Designing a small helical binder for a Paenibacillus solute-binding protein

The target is an extracellular solute-binding protein from Paenibacillus, and the sequence used here may be just one domain of it. The site spans a greasy helix near the start of the chain and a neighboring surface of helices, loops and strands with both nonpolar and acidic side chains.

Target sequence: MLRMKRKTKWGAALSTMLLAAALLTGCGNKADLSVFMIPETGMPDSVTQSIKTNLQEKMGDKTVEVYGSPIYNAQKLIVEYIAGEHGILVIPKSDFVSMVGEGGGQPLDDLFKAEDYPDGVMTGTVYKENDEEVQEKHLYGIPVKQAEMFKKAGFVPDDLFLIIPTNAPDLALSQQAMKGMVNP

The binder is a 68-residue miniprotein with two helices.

Starting design: QRFPFDVEEMEEFLEELLELFEKFLEEFRSNPGDDEDREEMLRRLRRFYRALRIFRRMVKRRRRRRRQ

Computed backbone of the complex, before any changes:
């Protein structure tokens, strides 16, 4: 009996997620690169605009959308990760650790020296050619306090990390953006 | 920091959603499709499906931590 009410709530949430996914798969008006930021303290709009302006300048003819959540909500992060088709996520440490541990983050060793960003080094899950899962130690995230574009915007909380999600639509474009955000 | 959901109920719904989505993807792949728009849509759906699987693992791991 109690599960009927909760199943109804989750059924509505899942139905909403399915509708969002269908709209995303049927809609062709998405930017070339999308960035989603959700710090625990909420993202000030001025920081979102600063990041968008500076990142768009670095990305040339590629269009950029930057989203900052004014409040932290774990359900919003989950929905954006699953359905948002973001090329970069900017997320709290606890979410960074959870997602990378389960295979949600790309290794960044080709872009940066791991010894320069020790707080972003961890053992995470990497998917191989046949969907085989292996545990590998890599640099997976860049602390925003070590990212020049965030320093310039005046927003450098200790508990926030830049990652490239493994479901990023265009890995090369995400890598270009990440390099521009960290060392513009 | 804790997940804001009832983890056991979320896991049950995710299992059912993944089964339904697998059947949908199989039917979509089996239907006639002969253009680049269909192939792009299939790639998007596969990325979405992989993200759901990762999220299910995150939910399962949080459930195990609560028991400890």
């Amino acid at each position: 009996m109690l599960r009927m009410k909760r199943k109804t709530k989750w059924g509505a949430a899942l139905s909403t997620m399915l509708l969002a996914a269908a709209l995303l798969t049927g809609c062709g008006n998405k930017a070339d690169l999308s960035v989603f930021m959700i710090p625990e303290t909420g993202m000030p709009d001025s920081v979102t605009q600063s990041i968008k302006t500076n990142l768009q300048e670095k990305m040339g003819d590629k269009t950029v959308e930057v989203y900052g959540s004014p409040i932290y909500n774990a359900q919003k992060l989950i929905v954006e990760y699953i359905a948002g088709e973001h090329g970069i996520l900017v997320i709290p440490k606890s979410d960074f650790v959870s997602m990378v541990g389960e295979g949600g983050g790309q290794p960044l060793d080709d872009l940066f020296k791991a010894e320069d960003y020790p707080d972003g080094v961890m053992t995470g899950t990497v998917y191989k050619e046949n969907d085989e899962e292996v545990q590998e130690k890599h640099l997976y995230g860049i602390p925003v306090k070590q990212a020049e574009m965030f320093k310039k915007a005046g927003f450098v909380p200790d508990d926030l990390f830049l990652i490239i999600p493994t479901n990023a639509p265009d890995l090369a474009l995400s890598q270009q953006a990440m390099k521009g955000m960290v060392n513009p | 920091q804790r997940f804001p959901f009832d983890v056991e109920e979320m896991e049950e719904f995710l299992e059912e959603l993944l089964e339904l989505f697998e059947k949908f993807l199989e039917e979509f792949r089996s239907n006639p499709g002969d253009d680049e728009d269909r192939e792009e849509m299939l790639r998007r759906l596969r990325r979405f499906y992989r993200a759901l699987r990762i999220f299910r693992r995150m939910v399962k791991r949080r459930r195990r931590r609560r028991r400890q």

All structures and binding effects here are computed predictions, and none is an experimental measurement. The starting design has no reliably modelled position on the target. Each variant is built on the best design so far, the baseline, and compared with it.

What does R57G, in the binder's second helix, do? It leaves predicted binding about the same. Neither version docks convincingly, so there are no contacts to interpret, and the starting design remains the baseline.

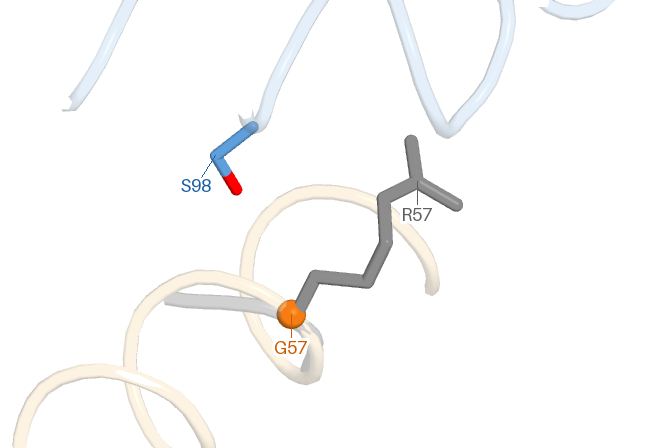
R57G near target S98, with the old binder laid onto the new pose, the old side chain in gray, the new one in orange and target residues in blue. The close-ups each come from a single predicted structure, whose polar contacts are dashed; the description keeps to bonds found in a majority of the models.

What about M10F in the first helix together with F48R in the second? This variant is a better predicted binder, and a defined pose appears. Binder R48 forms a salt bridge with target E85, hydrogen bonds to the backbone of L23 and A83, and rests against I82 and A83. F10 finds no consistent partner. Arginine's long stem and charged tip seem suited to this mixed pocket, although the two changes are not tested separately. Both enter the baseline.

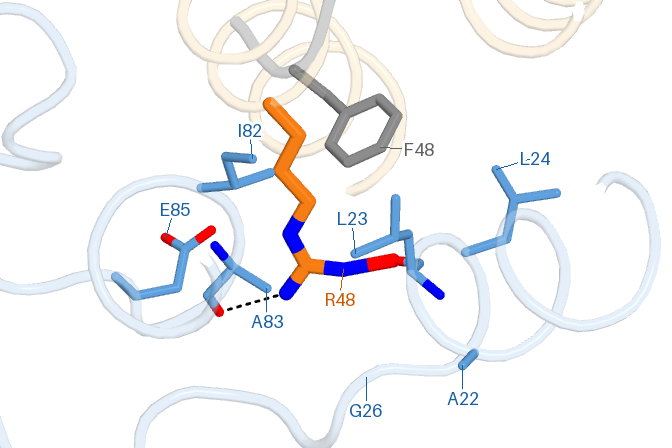
F48R with target A22, L23, L24, G26, I82, A83 and E85.

How do F13D, L20M and L52D fare as a group? They are predicted to destabilize the complex severely, and the pose is lost. In the baseline, binder F13 lies against target A12 and S15, L20 grazes T16 and A20, and L52 sits on I82. Placing charged aspartates against these uncharged surfaces is a likely cost, but the blame cannot be pinned on one change.

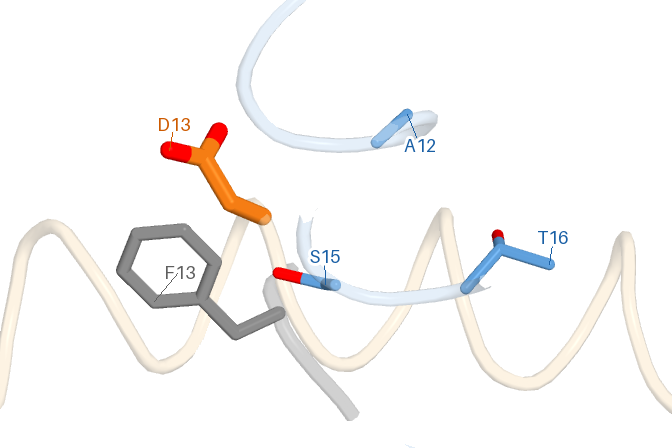
F13D with target A12, S15 and T16.

Does F3Y, in the binder's opening loop, make a difference? Predicted binding is essentially unchanged. The phenylalanine rests on target I78, while the tyrosine, the same ring with an added hydroxyl, only brushes it. The baseline keeps F3.

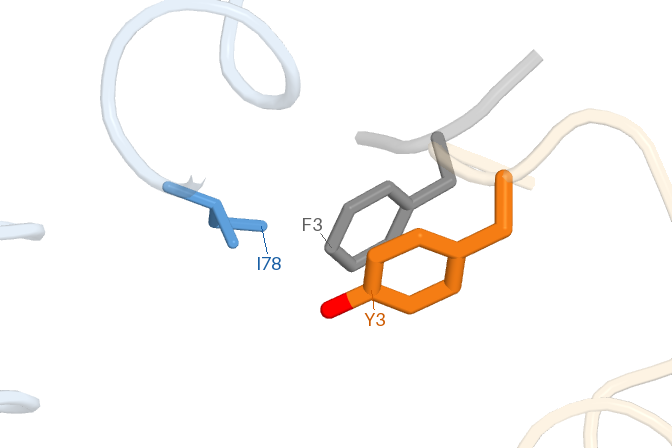
F3Y beside target I78.

What happens with R44K in the second helix? The variant is about as good a predicted binder as the baseline. Binder R44 leans on target E85, whereas lysine makes only glancing contact with G28 and E85. Elsewhere, binder Q1 loses its hydrogen bond to target S94, and binder L17 leaves T16. These contacts appear to matter little here, and the change is not kept.

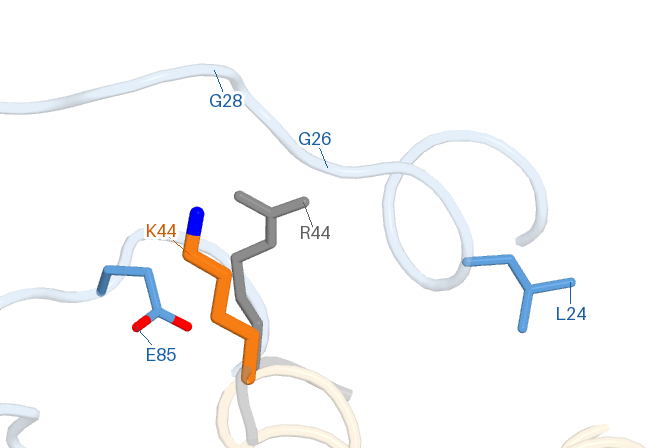
R44K with target L24, G26, G28 and E85.

And R48Y? This change is predicted to destabilize the complex, leaving no dependable pose. Tyrosine has no positive charge to pair with target E85 and cannot reproduce arginine's array of hydrogen bond donors for the L23 and A83 backbone. This baseline seems to rely on those interactions.

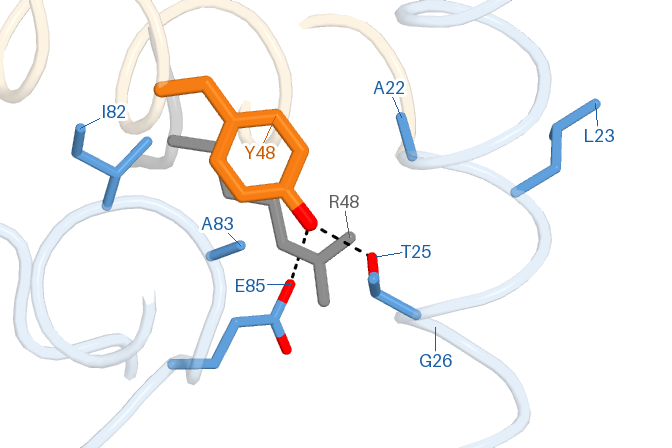
R48Y with target A22, L23, T25, G26, I82, A83 and E85.

What comes of pairing F24M in the first helix with R53M in the second? The result is a poorer predicted binder that no longer settles on the target. Binder F24 had covered target L24, and binder R53 had formed a salt bridge with D131. Methionine offers neither the flat ring nor the charge, and either loss could be responsible.

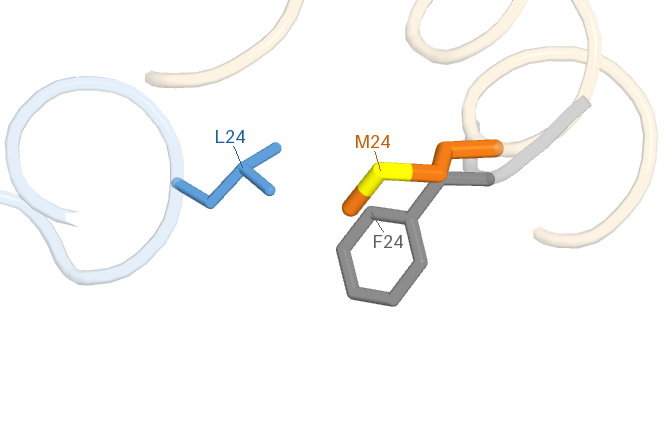
F24M beside target L24.

How about F24E with L52F? Predicted binding weakens, and the pose again becomes uncertain. Glutamate brings a charge to where binder F24 met the nonpolar target L24, while phenylalanine adds bulk where binder L52 met I82. Both are plausible liabilities, and this variant does not separate them.

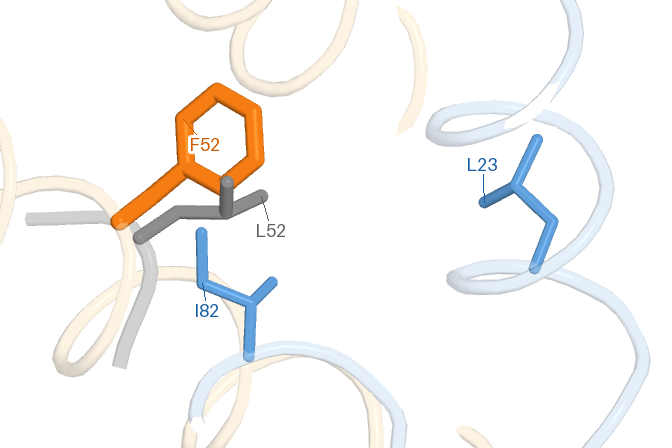
L52F with target L23 and I82.

What does R48H do? It makes a poorer predicted binder, with no trustworthy placement. Histidine can form hydrogen bonds, but it is shorter than arginine and mostly neutral. It probably cannot both reach the target backbone at L23 and A83 and pair with E85, so R48 stays.

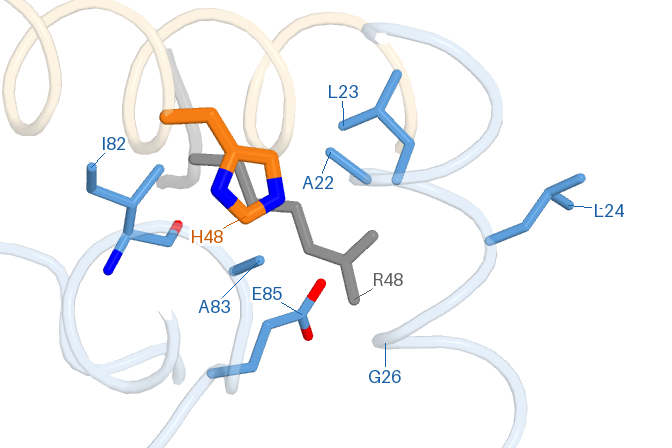
R48H with target A22, L23, L24, G26, I82, A83 and E85.

What about its neighbor, with R47F? The change is predicted to destabilize the complex, and no clear pose survives. Binder R47 forms its own salt bridge with target E85 and lies along N167 and P169. A rigid, uncharged ring seems a poor substitute at this polar edge, and the baseline stands.

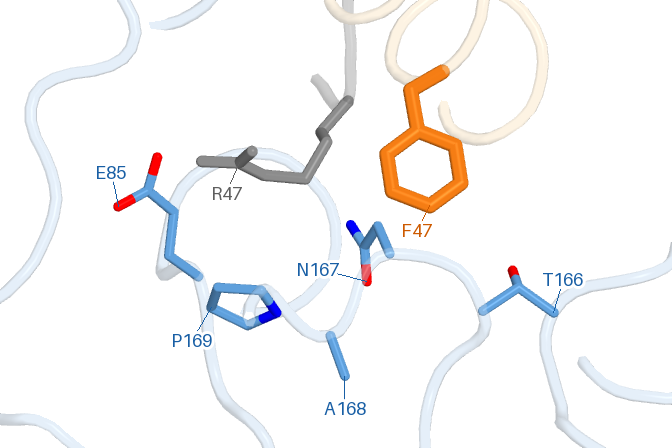
R47F with target E85, T166, N167, A168 and P169.

How does F55T, further along the second helix, turn out? It is predicted to stabilize the complex and joins the baseline. Threonine touches target I78 just as phenylalanine did, and binder E16 gains a hydrogen bond to target T16. One reading is that the smaller side chain keeps the useful contact while letting the binder seat more comfortably.

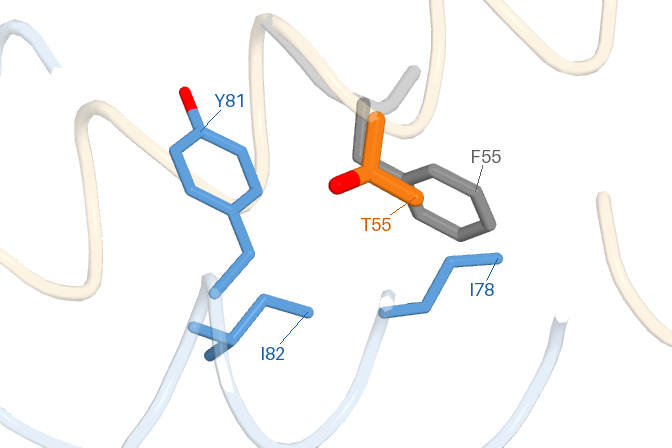
F55T with target I78, Y81 and I82.

What if R57Y, M58G and R61H are made together? The variant is a poorer predicted binder. In the baseline, binder R57 lies against target E102 and forms a salt bridge with E133, M58 covers S98, M99 and E102, and R61 pairs with E102. Afterward, Y57 and G58 only skim E102, H61 has no lasting contact, and the hydrogen bond from binder E16 to target T16 is gone. Lost charge pairing, lost packing and glycine's tendency to loosen helices may all contribute.

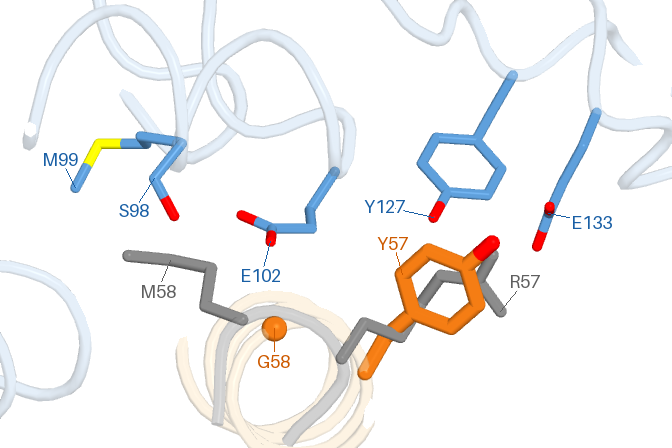
R57Y and M58G with target S98, M99, E102, Y127 and E133.

What is the combined effect of R47M, R48Y and I54E? Predicted binding holds roughly level, so none is carried forward. Binder M47 keeps contact with target N167 but gives up the E85 salt bridge. Y48 lies on L23 and I82 and hydrogen bonds to E85, in place of arginine's salt bridge and backbone bonds. Where I54 rested on target Y81, E102, G103 and G104, E54 keeps most of that packing and adds hydrogen bonds to Y81 and Y127. Binder F3 and F10 also reach target V79, and F10 meets Q75, while binder F21 leaves L24.

Tyrosine at 48 is therefore tolerated here, although it hurt as a lone change. The new contacts may compensate, or the baseline with T55 may be more forgiving.

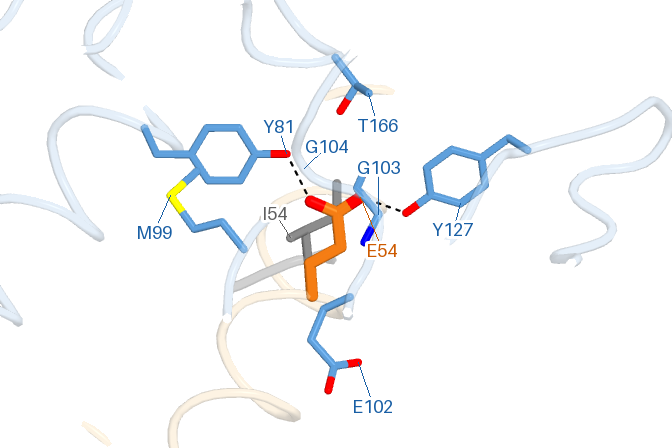
I54E with target Y81, M99, E102, G103, G104, Y127 and T166.

Does M58V matter on its own? It is predicted neither to stabilize nor to destabilize the complex appreciably. The shorter valine still meets target S98 and E102 but misses M99, and binder R62 gains a salt bridge with D95. The position seems to allow some variation in nonpolar size. M58 stays in the baseline.

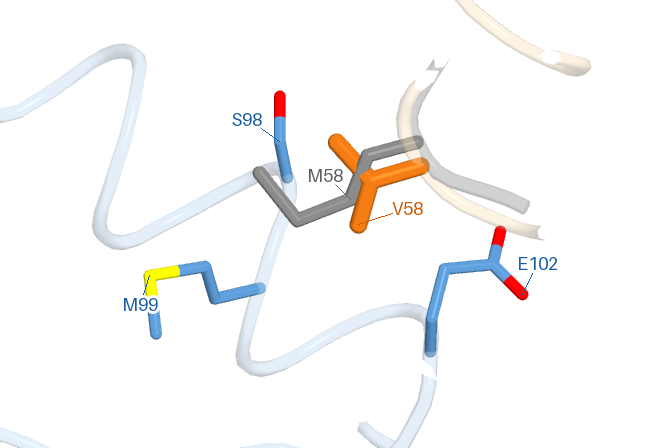
M58V with target S98, M99 and E102.

What happens when F3Y is combined with V7L and S30E, both in the first helix? The variant is a far better predicted binder, and all three changes are kept. The contacts do not explain the gain. None of the old residues holds a steady contact in this baseline, Y3 only grazes target I78, and L7 and E30 have no regular partner. Leucine and glutamate favor helices more than valine and serine do, so a better-formed binder is one possibility. F3Y alone was neutral on an earlier baseline, and no single change can take the credit.

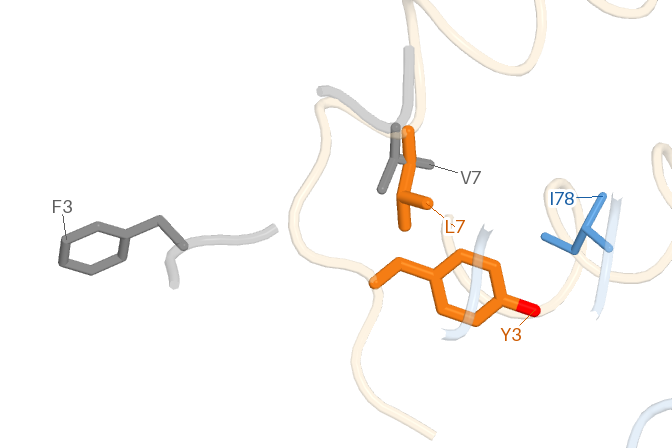
F3Y and V7L near target I78, with the old binder laid onto the new pose.

And R50M, in the second helix? It is predicted to stabilize the complex and becomes part of the baseline. Binder R50 donated a hydrogen bond to the backbone of target T166, whereas methionine lies against T166 and N167. A flexible, uncharged side chain may fit this loop better than a charge with no salt bridge to support it.

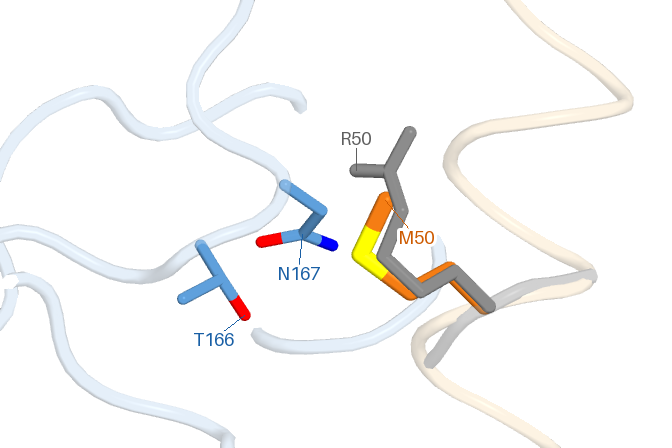
R50M with target T166 and N167.

That variant is the best design overall. It carries F3Y, V7L, M10F, S30E, F48R, R50M and F55T, and it is a far better predicted binder than the start, with a confidently modelled interface.

Final design: QRYPFDLEEFEEFLEELLELFEKFLEEFRENPGDDEDREEMLRRLRRRYMALRITRRMVKRRRRRRRQ

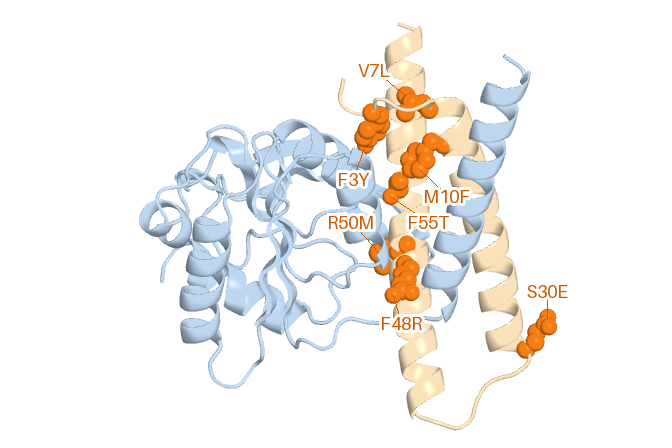
The whole final complex, with the target in pale blue, the binder in pale orange and the side chains that differ from the start as orange spheres.

For this target, the predictions favor a nonpolar face bordered by arginines. Binder F13, L17, F21, F24, M41 and L45 cover the target's early helix from T16 to T25. Y3, F5 and F10 meet target A74, Q75 and I78, while A51, L52, I54 and T55 line I78, Y81 and I82. The best-supported individual choices are a small threonine at 55 and a methionine at 50, against the target's T166 loop. Position 58 accepts methionine or valine beside target S98 and E102.

Among the charged positions, arginine is favored at 47, where it pairs with target E85, and at 48, where it ends up hydrogen bonding to the backbone of L23 and C27. Binder R57 and R61 pair with target E133 and E102, R2 pairs with E40, and R44 binds the G26 backbone, though lysine was tolerated at 44. The predictions argue against lone ring substitutions at 47 or 48. On the weaker evidence of grouped changes, they also discourage acidic residues at 13, 24 and 52, and stripping the charge and bulk from 57, 58 and 61 at once.